Fitting a nanobody to a charged helical surface

How can a binder grip a surface where small, greasy side chains lie among long, charged ones? Covering alanine, valine and leucine rewards a close fit, but covering arginine or glutamate costs water that a polar partner must replace. That was the problem posed by a largely helical site on a HEAT repeat domain-containing protein from Methylobacterium. All structures and binding effects described here were computed, and none was measured.

The target sequence, possibly one domain of the protein, was: MIAPCDQFGPWRPDITDAERLARLRSLRAIAHLTLGPRGEAFAVALRLSERDPDQLPVALRALDALAPLDRRQVLASFASLHRTTA

The starting nanobody was: EVQLLESGGGLVQPGGSLRLSCAASGRIFSFNLMAWFRQAPGKERELVSEITSSGDTEYADSVKGRFTISRDNSKNTLYLQMNSLKPEDTAVYYCNATRLRRGRLDKYWGQGTLVTVSS

Computed backbone of the complex, before any changes:
């Protein structure tokens, strides 16, 4: 199931490794800025995924484990970053 | 139970080198992420360098090219080779190890080793 953030997420199979790395780093920064300590487990999972694609499902599960409001905040910030300007 | 013990700190002149060691004690040493942090007087603790269990490394911009993190699994020891030291590198250096399990972090910290860079 693709949510709006999943259009630009690092989990997409059809992106380059360089683009995947950029998206992982962007999400990691957003987790730190919006959640601080509450986002640390998610941030670590993203860091482990940077050169090990087997860790990507772990990172997705860590996103899903966030409190609902925290998850919405992270996804909204990430989607806004990738939104096309009008 | 994991304990981390740093060593190798000391007084060194600018341009000098030191190698810090962080030895794990207790049971077998295995972690997803290990790192060196530092804290200068009056400042917040900051990440210096990290290494994943797969060997992927990252460095703070201020130390890139001068510091090298490495891990010797046979000795259960993490290292930080610090070259071309500057007065700004003066800090207490801490070893950190992190294990991630299903959204839970187990974090372990050493007590720190002091590095002073001064003429």
């Amino acid at each position: 199931m693709i949510a709006p953030c999943d259009q630009f997420g690092p989990w997409r199979p059809d992106i380059t490794d360089a683009e995947r790395l950029a998206r992982l780093r962007s999400l990691r920064a957003i987790a730190h800025l919006t959640l601080g300590p509450r986002g640390e487990a998610f941030a670590v999972a993203l860091r482990l995924s940077e050169r090990d694609p087997d860790q990507l499902p772990v990172a997705l599960r860590a996103l899903d484990a966030l409190a609902p409001l925290d998850r919405r905040q992270v996804l909204a910030s990430f989607a806004s970053l990738h939104r096309t300007t009008a | 139970e994991v304990q981390l013990l740093e060593s190798g700190g000391g007084l060194v002149q600018p341009g000098g080198s030191l190698r810090l060691s962080c030895a794990a004690s207790g049971r077998i040493f295995s972690f997803n992420l290990m790192a060196w942090f530092r804290q200068a007087p009056g400042k917040e603790r900051e990440l210096v360098s990290e290494i994943t269990s797969s060997g992927d490394t990252e460095y703070a911009d201020s130390v890139k090219g001068r510091f090298t993190i490495s891990r010797d699994n046979s000795k259960n020891t993490l290292y930080l080779q610090m070259n071309s030291l500057k007065p700004e590198d003066t800090a207490v250096y801490y070893c950190n190890a992190t294990r991630l399990r299903r959204g839970r972090l187990d974090k372990y910290w050493g007590q720190g080793t002091l590095v002073t860079v001064s003429s």

Numbering is sequential along each chain and follows no antibody scheme. At the outset, the binder's CDR2 acids E50, D56 and E58 formed salt bridges with a cluster of target arginines, R28, R47 and R51. Binder N32 and T52 rested on target L48. In CDR3, L100 and L105 covered the patch around target A41 and V44, while K107 paired with target E40. Each step mutated the best design so far, the reference, and was compared with it.

The first step was L105->V in CDR3, and predicted affinity rose. Valine touched the same target residues as leucine, E40, A41 and V44, while binder S54 gained a contact with target D52. The shorter side chain may have let the binder settle more comfortably against the helix. This design became the reference.

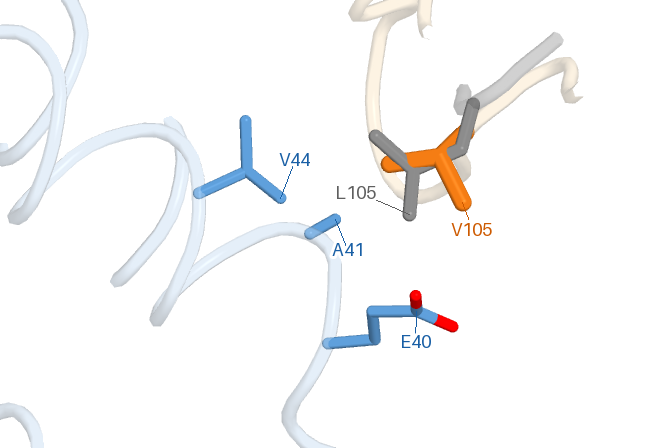
L105->V beside target E40, A41 and V44, with the old side chain gray, the new one orange and target residues blue. The close-ups each come from a single predicted structure, whose polar contacts are dashed; a bond that most other predictions lack is treated as absent in the text.

Next came S54->N with V105->P, and predicted affinity fell sharply. The model could no longer place the binder with confidence, so there were no new contacts to read. Proline restricts the backbone and removes its amide hydrogen, which might have distorted CDR3, but the two mutations were not separated.

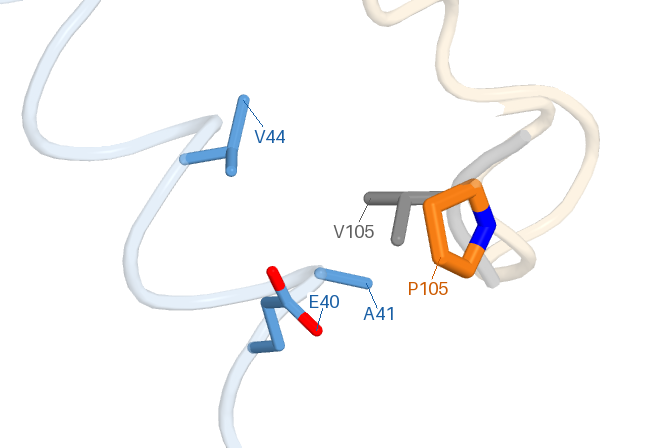
V105->P, overlaid on the reference pose near target E40, A41 and V44.

D56->G with V105->I was computed to be strongly unfavorable, and no dependable pose emerged. Binder D56 had bridged target R47 and R51 and made a backbone hydrogen bond to R47. Glycine gave up the charge and loosened the loop, while isoleucine restored bulk at 105. Either could have mattered.

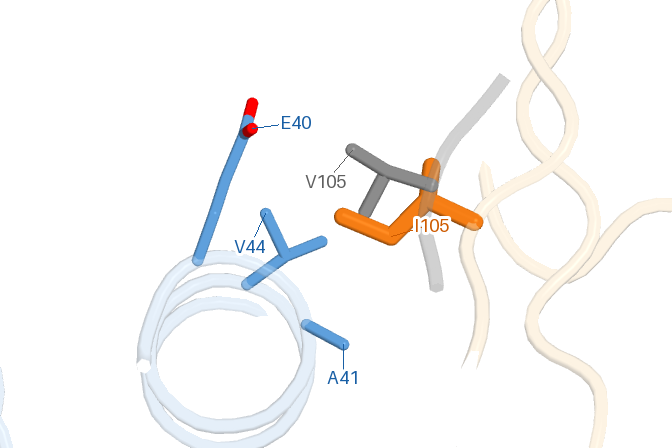
V105->I next to target E40, A41 and V44.

The combination of E50->Y, T52->D and K107->I badly underperformed in silico, leaving the binding mode uncertain. It removed the binder's salt bridges from E50 to target R47 and from K107 to target E40. It also put a charge where threonine had lain against target R47 and L48, so several explanations were plausible.

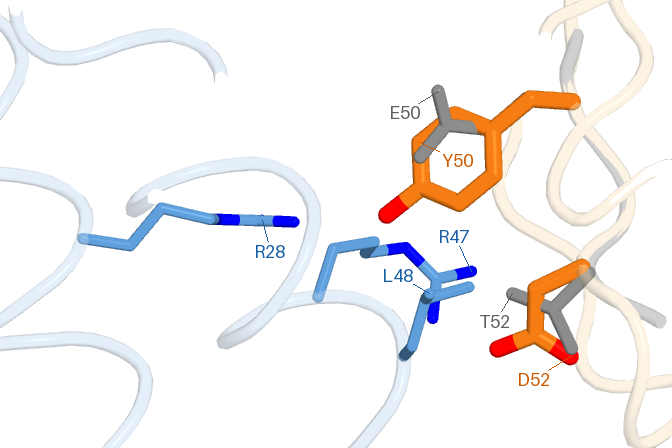
E50->Y and T52->D, superimposed on the reference pose by target R28, R47 and L48.

With G103->S and V105->Q, both in CDR3, predicted affinity dropped steeply and the placement became unreliable. Glycine had only grazed target A41 and A65. Glutamine brought a polar amide to the position facing target A41 and V44, probably a poor match, though serine's share was unknown.

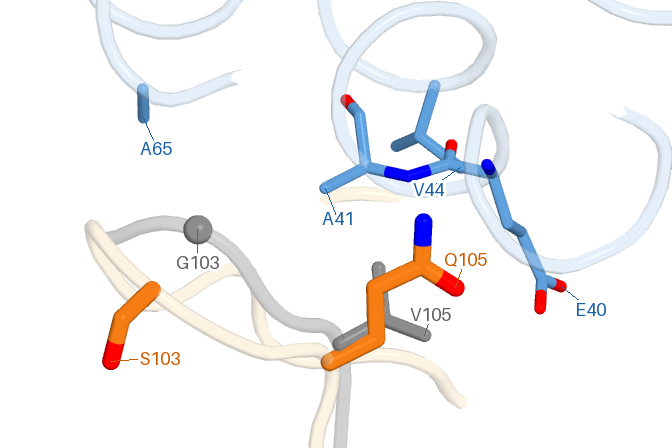
V105->Q and G103->S, set on the reference pose with target E40, A41, V44 and A65.

L33->Y, M34->V and S54->N together were computed to be highly unfavorable, with no trustworthy complex. Neither of the two CDR1 residues had held a steady target contact, so lost contacts explained little. Position 34 usually points into a nanobody's core, and the loop's support may have been disturbed.

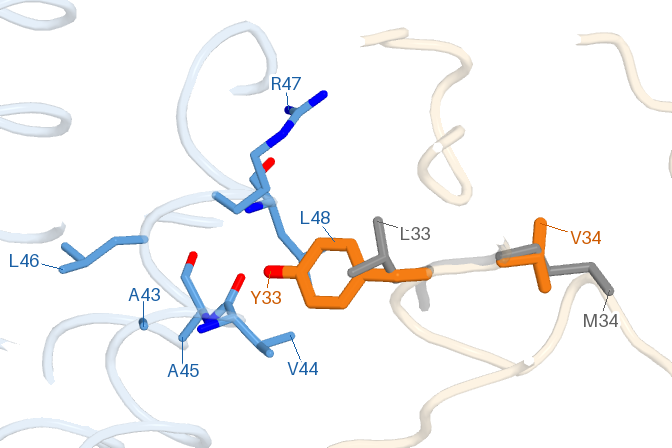
L33->Y and M34->V, overlaid on the reference pose along target A43 to L48.

The next step joined F29->Y, L33->I and V105->L, and it underperformed in silico. Binder position 29 stayed clear of the target, I33 brushed target V44, R47 and L48, and leucine made the same contacts as valine. The result agreed with the earlier preference for valine, without isolating it.

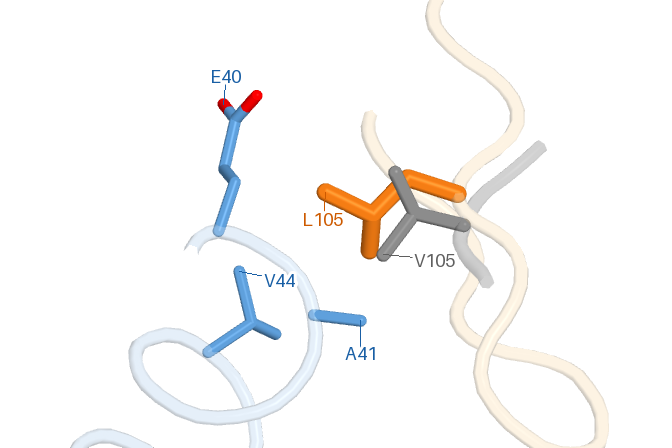
V105->L against target E40, A41 and V44.

For S54->T with G103->Y, predicted affinity fell a long way, and no pose was convincing. Threonine added a branch beside target D52, and tyrosine put a large ring where glycine had skimmed target A41 and A65. Crowding at either place was conceivable.

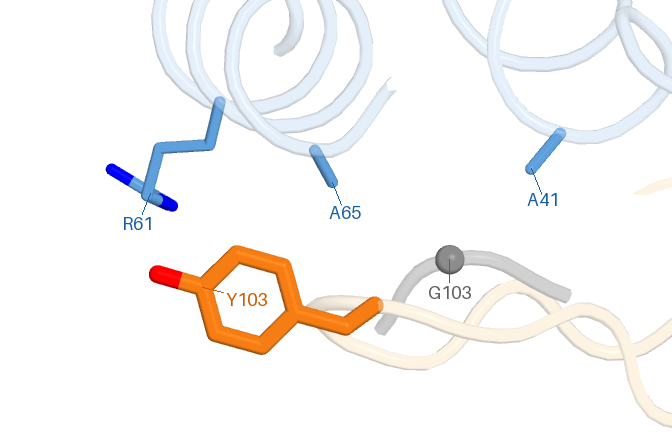
G103->Y near target A41, R61 and A65.

F29->S alone left predicted affinity essentially unchanged. Neither side chain at this CDR1 position engaged the target steadily. Binder S54 lost its contact with target D52, and binder E58 its packing against target R47, at no evident cost. The reference was kept.

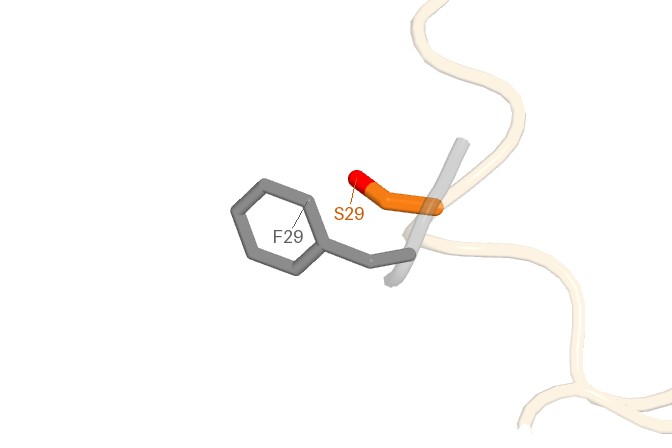
F29->S, with no target residue near enough to draw.

E58->L, by itself, was computed to be unfavorable, and the pose became doubtful. This CDR2 glutamate had formed salt bridges with target R28 and R47, despite lying near the like charge of target E50. Leucine could offer packing but no charge, suggesting that the attraction to the arginines had outweighed that repulsion.

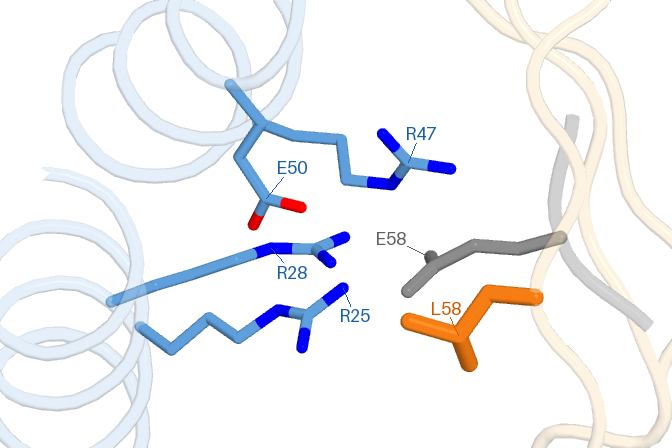
E58->L among target R25, R28, R47 and E50.

D56->G, E58->M and G103->D underperformed by a wide margin in silico, with no settled binding mode. Two acids facing the target's arginines vanished at once, and the new one lay far off in CDR3. Lost charge pairing was a likely contributor.

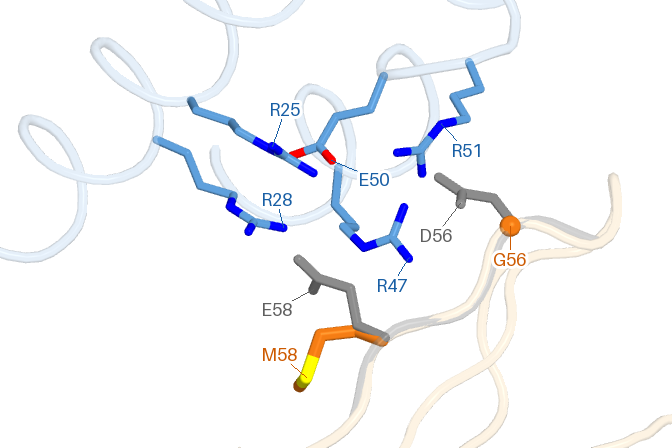
E58->M and D56->G, placed on the reference pose by target R25, R28, R47, E50 and R51.

Then came E50->Q alone, and predicted affinity plunged, along with confidence in the pose. Binder E50 had paired with target R47. Glutamine is nearly the same size and can still form hydrogen bonds, so the negative charge itself appeared to be what this position needed.

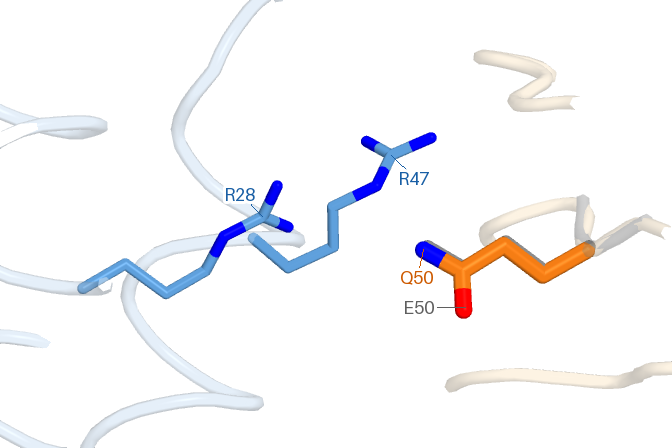
E50->Q, overlaid on the reference pose near target R28 and R47.

T52->W, G103->L and K107->R together outperformed the reference in silico. Tryptophan kept threonine's contacts with target R47 and L48, reached R51, and hydrogen bonded to the L48 backbone. Its broad ring suits both leucine and the flat faces of arginines. Binder L103 settled against target A62, and R107 preserved the salt bridge to target E40.

The neighbors shifted too. Binder L33 and L100 gained contact with target L48, and binder E58 paired with target R51, while binder D56 lost both its salt bridges. No single mutation could take the credit, and all three entered the new reference.

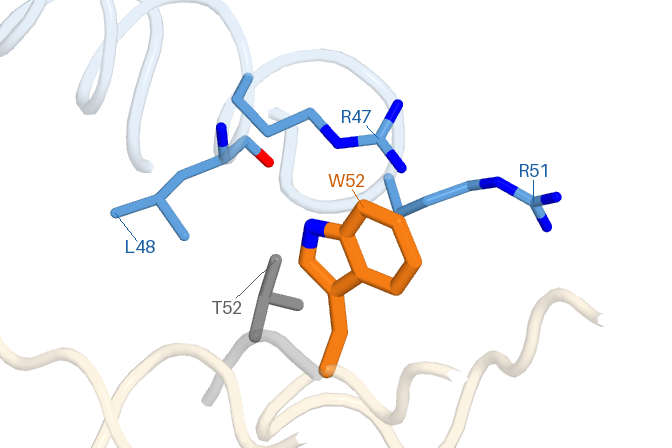
T52->W beside target R47, L48 and R51.

S54->N, now tried alone, was computed to be about neutral. Serine and asparagine each made only glancing contact with target R51. Asparagine was therefore tolerated in this background, which hinted that its partners had caused the earlier losses. The reference stayed as it was.

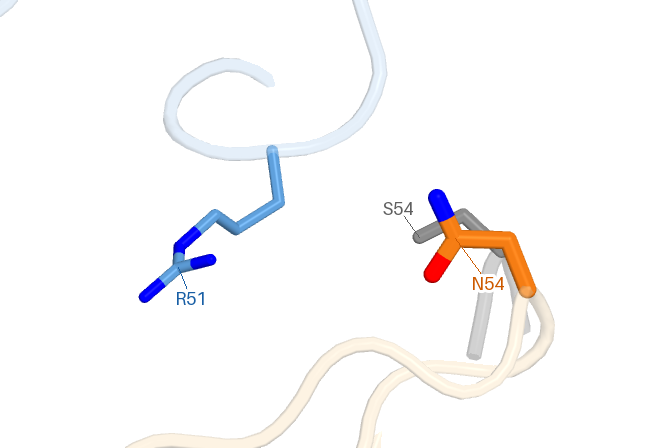
S54->N next to target R51.

With D56->S and D106->S, predicted affinity rose. Serine lay against target R51 just as aspartate had, and binder position 106 had no steady contact either way, so the contacts did not explain the gain. Since D56 no longer formed salt bridges, shedding an unpaired charge may have helped. Both serines were carried forward.

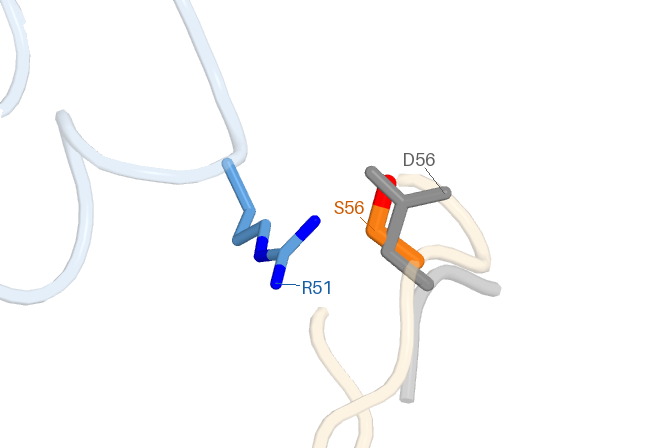
D56->S against target R51.

F29->S, W52->I and S53->R were computed to be very unfavorable. Isoleucine still touched target L48 and R51, but lost tryptophan's packing on R47 and its hydrogen bonds, by then to the backbone of both R47 and L48. Binder R53 found no steady partner where serine had grazed target D52. Binder E58 lost its bridges to target R25 and R47, and a new one from binder E50 to target R51 evidently did not compensate.

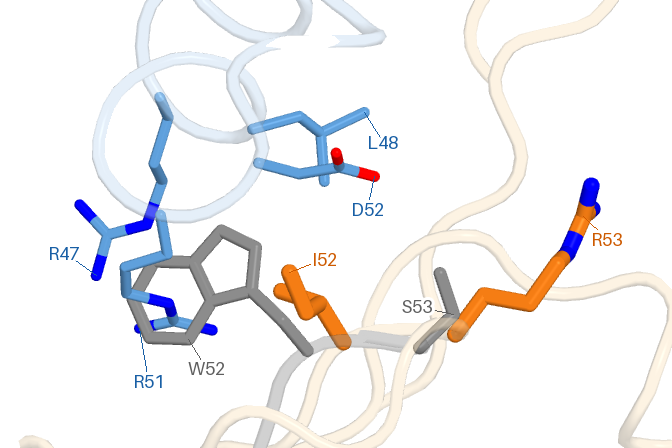
W52->I and S53->R near target R47, L48, R51 and D52.

W52->F, L100->W and L103->M underperformed severely in silico and gave no credible pose. Phenylalanine lacks tryptophan's hydrogen bond donor. Binder L100 had fitted against target A41, V44, A45 and L48, where a double ring might have been too large. Methionine's effect near target A62 could not be separated.

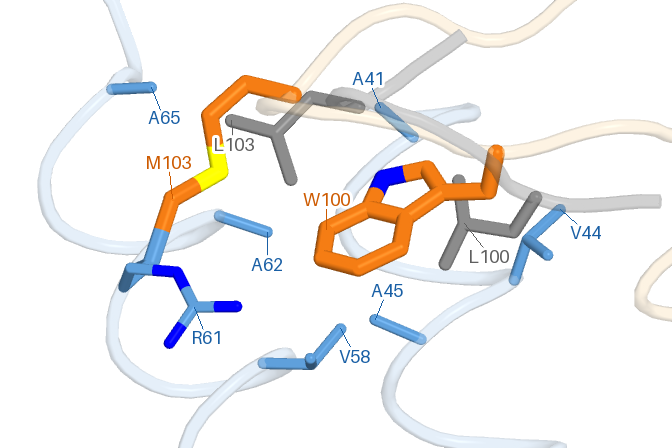
L100->W and L103->M facing target A41, V44, A45 and A62.

After N32->D, W52->D and S106->E, predicted affinity fell heavily. Binder D52 did form a salt bridge with target R47, but tryptophan's backbone hydrogen bonds and its cover over target L48 and R51 were gone. Binder D32 put a charge against target L48, E106 found no partner, and E58 traded target R25 and R51 for R28. Extra acid seemed a poor substitute for close packing.

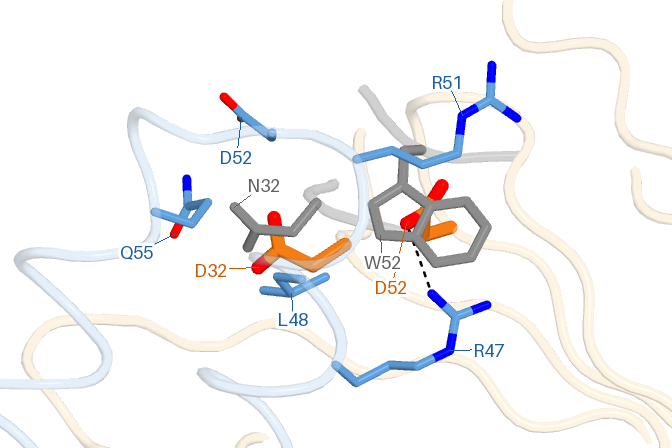
W52->D and N32->D around target R47, L48 and R51.

L33->I, S56->T and R107->L were computed to be markedly unfavorable, and the binder's position was unresolved. Leucine could not keep the salt bridge to target E40, and the other mutations added branching close to the backbone, beside target L48 and R51. Any of these might have contributed.

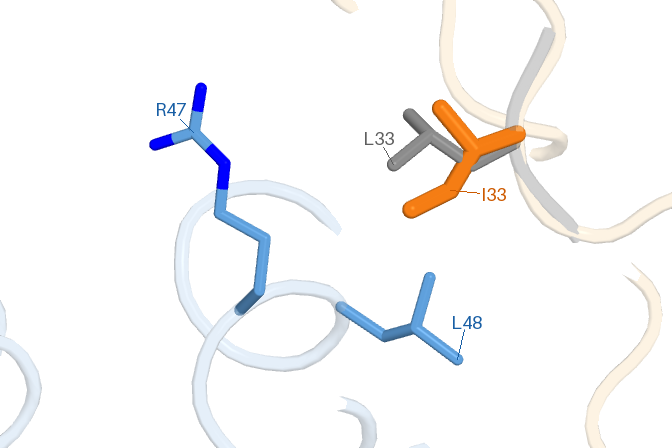
L33->I, superimposed on the reference pose near target R47 and L48.

The best design overall thus carried T52->W, D56->S, G103->L, L105->V, D106->S and K107->R. It far outperformed the starting nanobody in silico, although its predicted interface was only moderately confident.

Its sequence was: EVQLLESGGGLVQPGGSLRLSCAASGRIFSFNLMAWFRQAPGKERELVSEIWSSGSTEYADSVKGRFTISRDNSKNTLYLQMNSLKPEDTAVYYCNATRLRRLRVSRYWGQGTLVTVSS

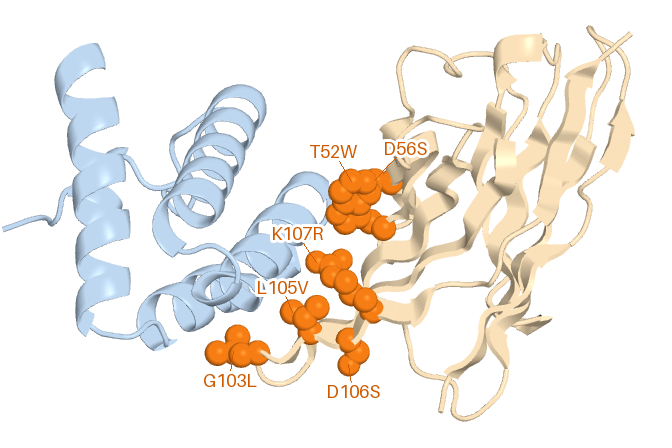
The final complex, with the target pale blue, the binder pale orange and side chains that differ from the start as orange spheres.

What, then, did this target want? At its arginines, the predictions favored glutamates at binder positions 50 and 58, the first paired with target R47 and the second with R25, R47 and R51. Single mutations supported both. Nearby, they favored tryptophan at binder 52, covering target R47, L48 and R51 and bonding to the backbone, with serine at 56, although that evidence came from combined mutations.

On the nonpolar patch, the predictions favored modest aliphatic side chains: binder L100 across target A41, V44, A45 and L48, binder L33 on L48, binder L103 on A62, and the compact V105 by A41 and V44. A positive charge at binder 107 met target E40, while positions 29 and 54 showed some tolerance. Above all, the predictions argued against neutralizing binder E50 or E58. More tentatively, they discouraged replacing W52, losing the charge at 107, adding large rings at 100 or 103, and placing new charges against target L48.